Student: The target is the Cupin 2 conserved barrel domain protein from Caldicellulosiruptor.

Target sequence: MPKRNIKEEPVMFGDPGFSSWGIAYYKKGQKNIVERHTHDCDEYYFVLEGKLKVTSEDKEYILEKGDMLWTKMGDFHEIVEALEDTTMFWLEGPLMGKRRKGHQYEL

Starting binder: MKLKEVYEKLKDDPDYDVAYYENPEDGLSFLFIASDKTNSAIAMYFKNATVEELKEVIKRLVEASGNPFAEELLKFLDS

In silico complex, binder last:
Amino acid sequence: MPKRNIKEEPVMFGDPGFSSWGIAYYKKGQKNIVERHTHDCDEYYFVLEGKLKVTSEDKEYILEKGDMLWTKMGDFHEIVEALEDTTMFWLEGPLMGKRRKGHQYEL
Amino acid sequence: MKLKEVYEKLKDDPDYDVAYYENPEDGLSFLFIASDKTNSAIAMYFKNATVEELKEVIKRLVEASGNPFAEELLKFLDS
């Protein structure tokens, strides 16, 4: 279930055990932002502004405003390039019963 | 109460981590609320959503799991 868009219905969920979250800002033309890797937790990207090229399991996705990407635990993923100035909120799911402190942001 | 006001009320509460984003051009909004006390979080990415829609999501979480964070947040939103 890699990519969703909120045009018709909000993306809403609650879950105990999110381990980490934050906000990333990328400049248009920034490349090789996050090299191909995997995690021991799920990860979610919410593109709030801009346009971002990413891969998940070697399939390419263009994420823009309103898009969410879900990369499952163990999936290889990569953030390739910011095609526009991009604001992205990211979440990581449970991390083997551990929690990392998130950041509070006014966006 | 508007969804931005939920953020404003919770951002100064040490029991919560919150984030809010609103795109002024088209009304797309993001709300994230996490509680270290209950090890729980809610994320909502929406357009023109209301506090009543947020409450409905939270009610479903309570019904599905009995999550104490969802119960506390629902009480907060009803006050």
């Amino acid at each position: 279930m890699p990519k969703r868009n909120i045009k018709e219905e909000p993306v809403m969920f609650g879950d105990p055990g999110f381990s980490s979250w934050g906000i990333a800002y990328y400049k248009k033309g920034q490349k090789n932002i996050v090299e191909r890797h995997t995690h021991d937790c799920d990860e979610y990207y919410f593109v709030l502004e801009g346009k971002l090229k990413v891969t998940s399991e070697d399939k390419e996705y263009i994420l823009e405003k309103g898009d969410m990407l879900w990369t499952k635990m163990g999936d290889f993923h990569e953030i390739v390039e910011a095609l526009e100035d991009t604001t992205m909120f990211w979440l990581e799911g449970p991390l083997m019963g551990k929690r990392r402190k998130g950041h509070q942001y006014e966006l | 109460m508007k969804l931005k006001e939920v953020y404003e009320k919770l951002k100064d509460d040490p029991d919560y981590d919150v984030a809010y984003y609103e795109n002024p051009e088209d009304g797309l909004s993001f709300l994230f609320i996490a509680s270290d006390k209950t090890n729980s979080a809610i994320a909502m990415y929406f357009k023109n959503a209301t506090v009543e829609e947020l409450k409905e999501v939270i009610k479903r979480l309570v019904e599905a799991s009995g999550n104490p964070f969802a119960e506390e947040l629902l009480k907060f939103l009803d006050s």

Tutor: Every structure and binding outcome here is computed, not measured.

Student: How does a variant with lysine in place of Asp36, phenylalanine in place of Tyr45 and lysine in place of Phe46 compare with the starting binder?

Tutor: It falls short in predicted affinity. Asp36 pairs with the target's Arg99, which lysine might repel, and Tyr45 hydrogen-bonds to the target's backbone, which needs its hydroxyl. The variant has no reliable pose, so the cause stays open.

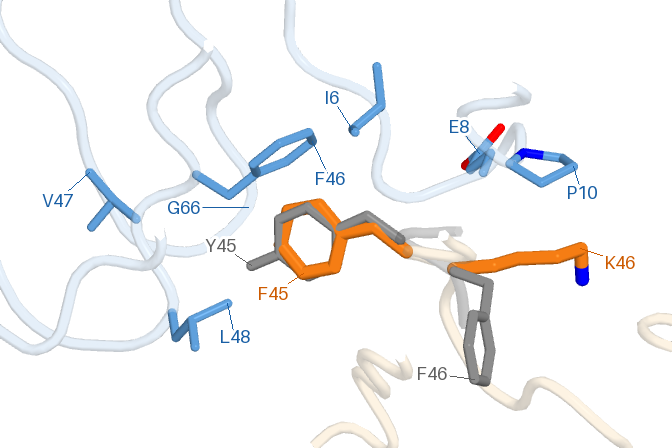
Binder Phe45 and Lys46 near target Ile6, Pro10 and Phe46, with old side chains gray, new ones orange and target residues blue. Dashes in these pictures mark polar contacts in a single prediction; a bond that most other predictions lack is treated as absent in the text.

Student: Are valine in place of Ala43 and leucine in place of Lys47 likely to harm binding?

Tutor: No, they are predicted to help. On the binder's third strand, Ala43 touches only target Phe13; valine also reaches target Phe46 and Leu91 and bonds backbone to backbone with Phe13. Leu47 adds contact with target Lys7. Better hydrophobic filling may explain the gain, and this variant becomes the parent.

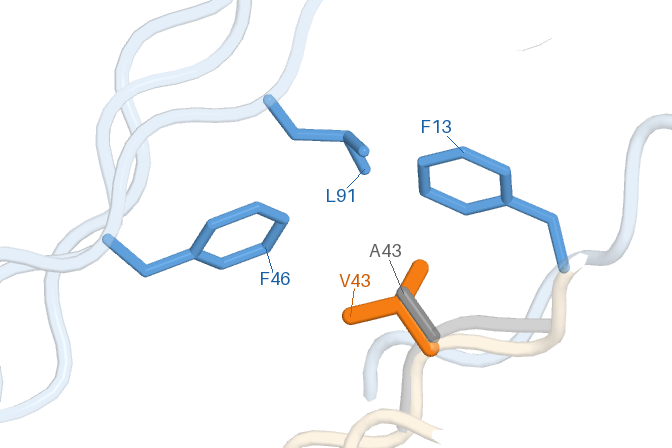
Binder Val43 beside target Phe13, Phe46 and Leu91.

Student: What is the impact of glutamate in place of Ala19, alanine in place of Val43 and isoleucine in place of Tyr45?

Tutor: Predicted binding drops sharply, with no dependable pose. The mutations shrink two hydrophobic anchors and put a charge where Ala19 meets target Phe89, each a plausible cost.

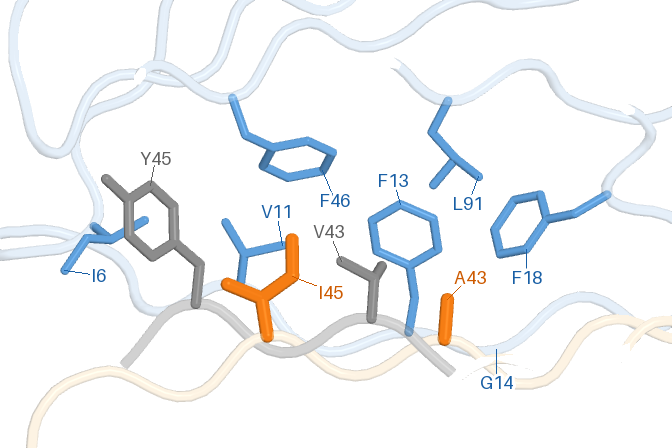
Binder Ile45 and Ala43, overlaid on the parent's pose, near target Ile6, Phe13 and Phe46.

Student: Is binding better with alanine in place of Phe30 and methionine in place of Ile42?

Tutor: No, it is predicted to be far worse, and the placement is uncertain. Ile42 only grazes the target, whereas Phe30, on the second strand, covers target Phe46, Leu48 and Phe89. Losing that ring is the likelier cause.

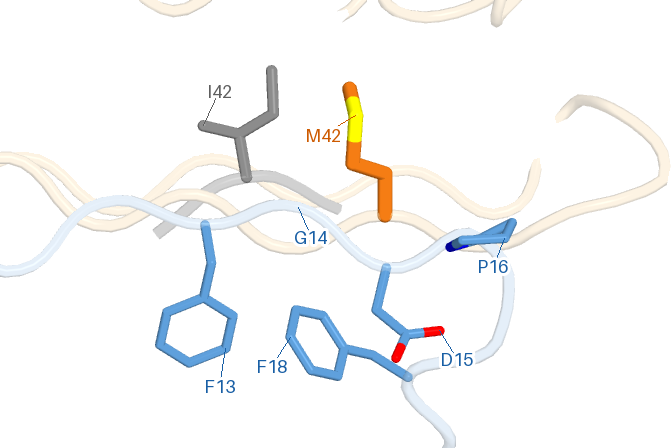
Binder Met42, overlaid on the parent's pose, near target Phe13 and Gly14.

Student: Would glutamate in place of Tyr45, asparagine in place of Phe46 and isoleucine in place of Val57 loosen the hold?

Tutor: Yes, greatly, in the prediction, and no trustworthy pose emerges. Binder residues 46 and 57 normally touch target Met12, while Tyr45 sits among target Ile6, Phe46 and Leu48, probably poor company for a carboxylate.

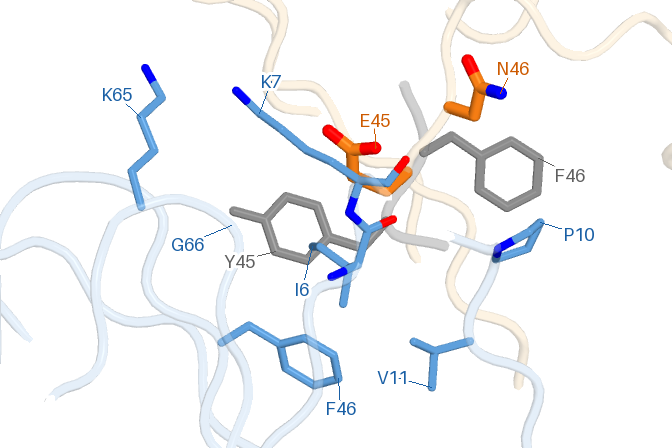
Binder Glu45 and Asn46 near target Ile6, Pro10 and Phe46.

Student: How do isoleucine in place of Tyr21, isoleucine in place of Phe30 and valine in place of Ala34 alter the interaction?

Tutor: The modelled interaction is greatly diminished, leaving no clear pose. Isoleucine cannot make Tyr21's hydrogen bond to target Glu49, the ring at 30 disappears, and valine adds bulk beside target Trp21. Any of these could matter.

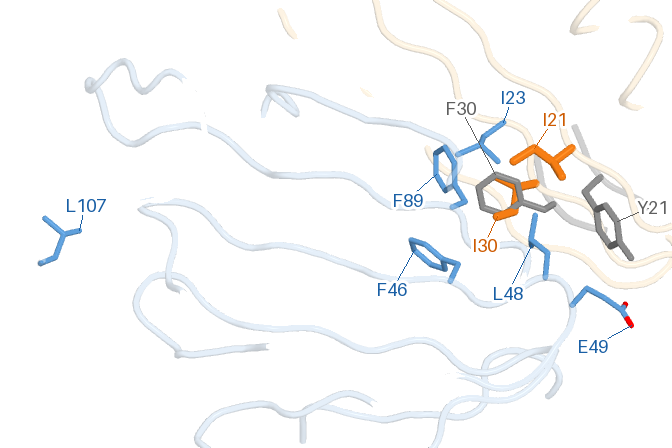
Binder Ile21 and Ile30 near target Leu48, Glu49 and Phe89.

Student: How does glutamine in place of Asn23, with glutamate in place of Tyr45, compare with the parent?

Tutor: It falls far short in predicted affinity, again without a credible pose. Glutamine might disturb Asn23's hydrogen bond to target Glu49, but both Glu45 variants fare badly, suggesting that this hydrophobic site resists charge.

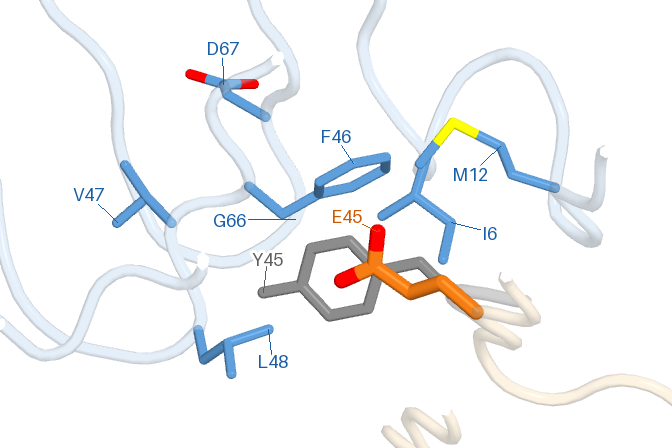
Binder Glu45 near target Ile6, Phe46 and Leu48.

Student: Are glycine in place of Ala41 and tryptophan in place of Phe46 likely to be harmful?

Tutor: No, likely beneficial by the prediction, and this becomes the parent. Glycine keeps the backbone bond to target Asp15 but gives up contact with target Phe18, whose backbone now bonds to binder Asn39. Removing the methyl may let the strands settle together. Trp46 retains contact with target Pro10 and Met12, and neither mutation can take sole credit.

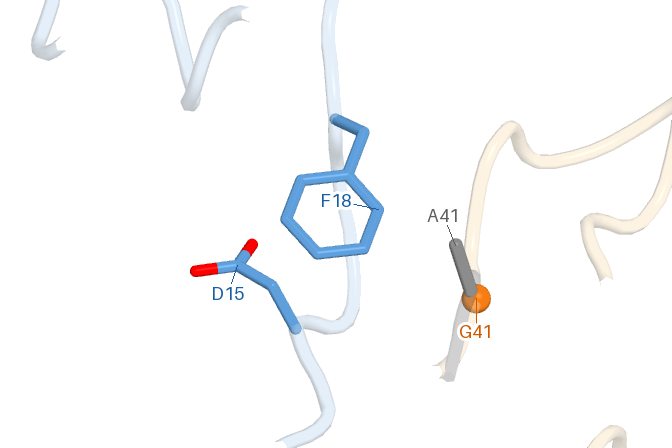
Binder Gly41 beside target Asp15 and Phe18.

Student: What do methionine in place of Val43 and methionine in place of Leu47 do to binding strength?

Tutor: The computed strength falls steeply. Met47 gains contact with target Lys7, and Met43 trades target Leu91 for Val11. Meanwhile binder Phe30 loses target Phe46, and Asn39 loses its bonds to target Phe18. The longer side chains may push neighbours out of position.

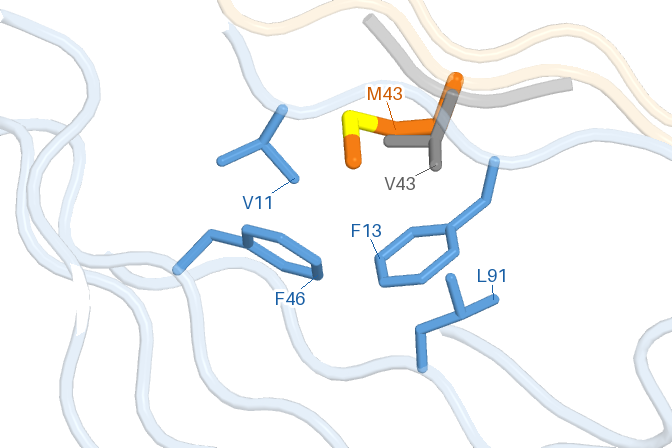
Binder Met43 among target Val11, Phe13, Phe46 and Leu91.

Student: Is binding better after valine in place of Phe30 and alanine in place of Val43?

Tutor: No, the prediction is much worse, with no settled pose. Both parent residues lean on target Phe46, so shrinking them together probably leaves that patch underfilled.

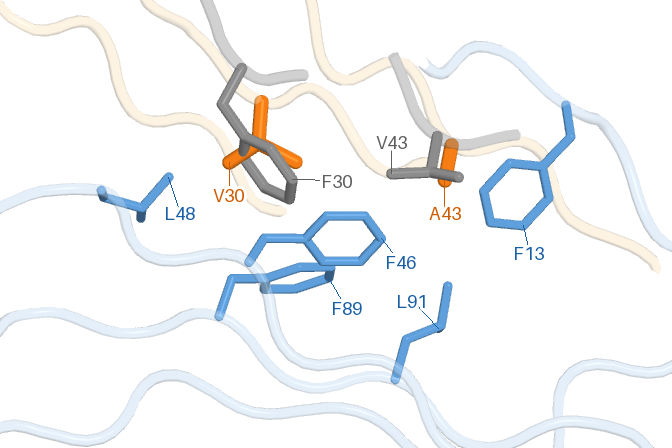
Binder Ala43 and Val30 near target Phe13, Phe46 and Phe89.

Student: Would you expect valine in place of Ala19, phenylalanine in place of Tyr45 and lysine in place of Trp46 to loosen the hold?

Tutor: No, the predicted hold tightens, making this the parent. Val19 offers more hydrocarbon to target Phe89. Phe45 gives up the hydroxyl's bonds to target Val47 and Gly66 but reaches Asp67 and Met68. Lys46 still touches target Pro10 and Met12, so that position apparently needs no ring. The first variant also has Phe45 and Lys46, which casts suspicion on its Lys36, although the backgrounds differ.

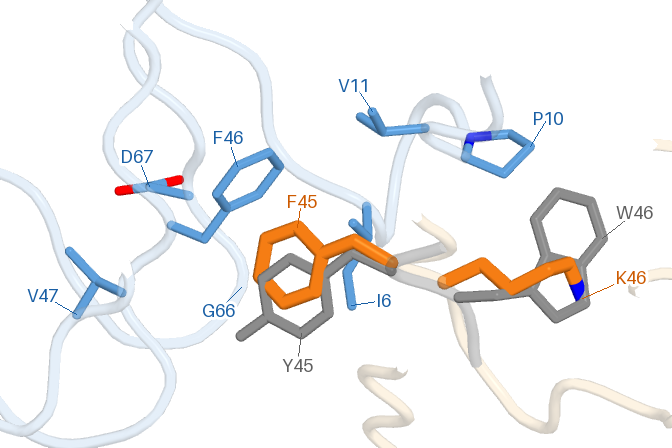
Binder Phe45 and Lys46 near target Ile6, Pro10, Phe46 and Asp67.

Student: How do leucine in place of Phe30, lysine in place of Asn39 and arginine in place of Lys46 alter the interaction?

Tutor: It is predicted to weaken. Leu30 keeps the ring's partners, but Lys39 loses asparagine's side-chain bond to the backbone of target Phe18, and Arg46 leaves target Pro10. Binder Phe45 also slips from target Asp67 and Met68.

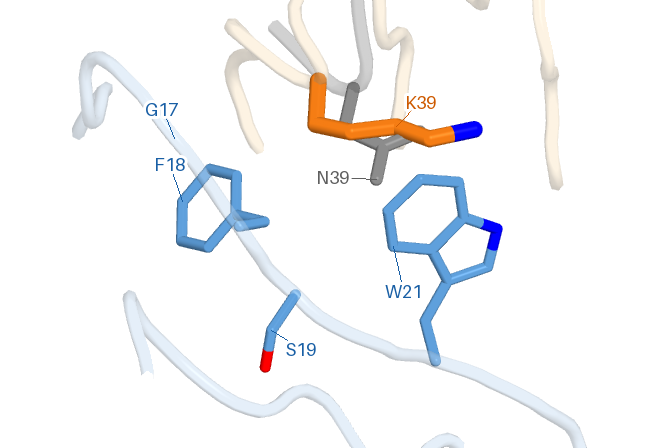
Binder Lys39 near target Gly17, Phe18 and Trp21.

Student: How does alanine in place of Val43, with tyrosine in place of Phe45, compare with the parent?

Tutor: Its predicted affinity is far lower. Tyrosine regains its bonds to the target's backbone but loses Asp67 and Met68, while alanine no longer reaches target Phe46. Every return to Ala43 fares badly, implicating the lost valine, though never in isolation.

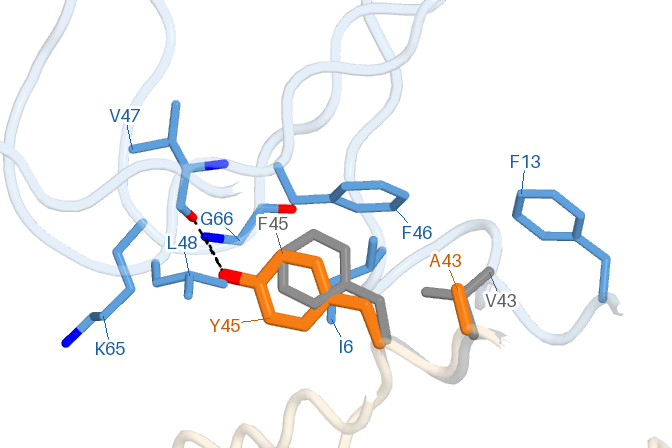
Binder Tyr45 and Ala43 near target Phe13, Phe46, Val47 and Gly66.

Student: Are asparagine in place of Asp26 and leucine in place of Phe45 likely to hurt?

Tutor: Yes, the predicted harm is large. Neutral Asn26, in a loop, forfeits the salt bridge to target Lys65. Leu45 loses target Leu48, Asp67, Met68 and the backbone bond to Val11, suggesting that leucine fills this site less well than a ring.

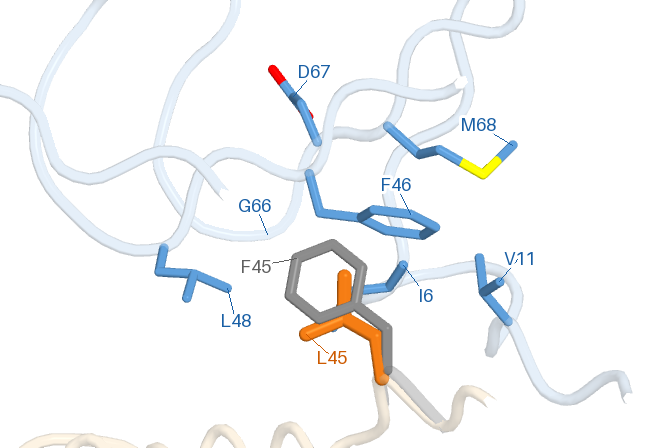
Binder Leu45 near target Ile6, Val11, Phe46 and Leu48.

Student: What is the impact of phenylalanine in place of Tyr21, leucine in place of Phe30 and glutamate in place of Ser40?

Tutor: Modelled binding strength decreases. All three keep their nonpolar contacts, but the hydroxyls at 21 and 40 are gone, along with their bonds to target Glu49 and the backbone of Pro16. Those losses may contribute, as may Leu30.

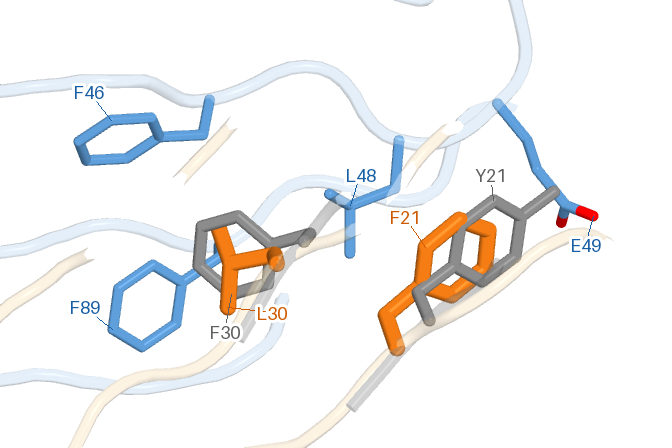
Binder Leu30 and Phe21 near target Phe46, Leu48, Glu49 and Phe89.

Student: Is binding better with just lysine in place of Asn39 and arginine in place of Lys46?

Tutor: No, it is predicted to be worse, so this pair costs something even with Phe30 intact. Arg46 keeps target Pro10 and Met12 this time, while Lys39 again lacks the side-chain bond to target Phe18, making it the stronger suspect.

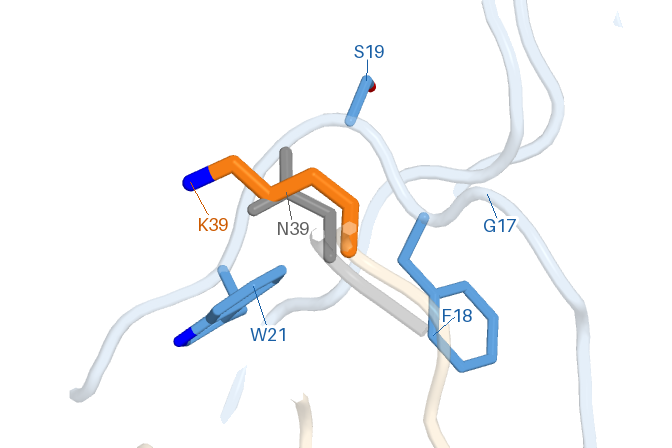
Binder Lys39 beside target Gly17, Phe18, Ser19 and Trp21.

Student: Would serine in place of Asn39 and leucine in place of Lys46 loosen the hold?

Tutor: Yes, the predicted hold is much looser. Serine may be too short to replace asparagine against target Phe18 and Trp21, and Leu46 changes what faces target Pro10 and Met12. Without a reliable pose, the contacts cannot separate them.

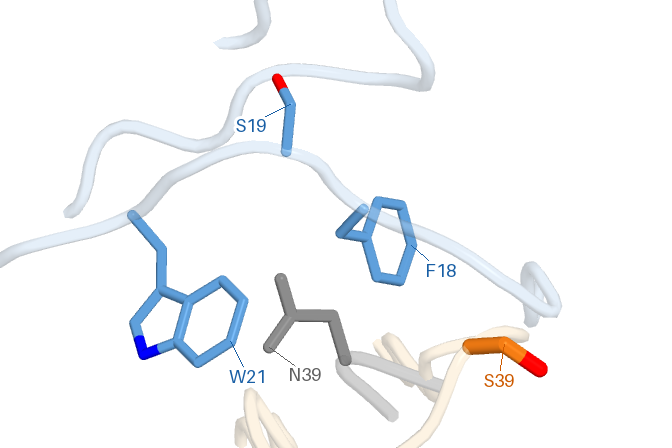
Binder Ser39, overlaid on the parent's pose, near target Phe18, Ser19 and Trp21.

Student: Which design is best overall?

Tutor: The current parent, carrying Val19, Gly41, Val43, Phe45, Lys46 and Leu47. It is predicted to bind far better than the starting binder, with a confidently modelled interface.

Final binder: MKLKEVYEKLKDDPDYDVVYYENPEDGLSFLFIASDKTNSGIVMFKLNATVEELKEVIKRLVEASGNPFAEELLKFLDS

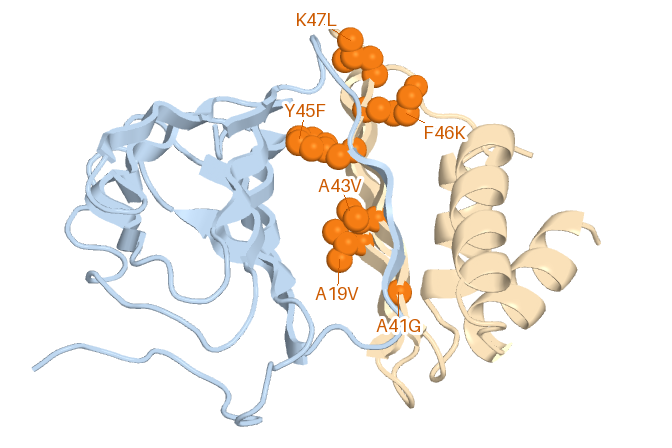
The final complex, with the target pale blue, the binder pale orange and side chains that differ from the start as orange spheres.

Student: What does this target want from a binder?

Tutor: The predictions favor a strand that pairs with the target's backbone from Val11 to Phe18, with asparagine at binder position 39, glycine at 41, compact valine at 43 and an aromatic ring at 45. Binder Val19, Phe30 and Phe32 complete the cover over the target's hydrophobic face, including Phe46, Leu48, Phe89 and Leu91. Position 46 accepts a ring or lysine.

Around that core, they favor keeping binder Tyr21, Asp26 and Ser40 for polar bonds to target Glu49, Lys65 and Pro16. They disfavor charge at 19 or 45, smaller side chains at 30 or 45, alanine or methionine at 43, and replacing Asn39. Since the mutations always come in groups, each single-position preference remains an inference.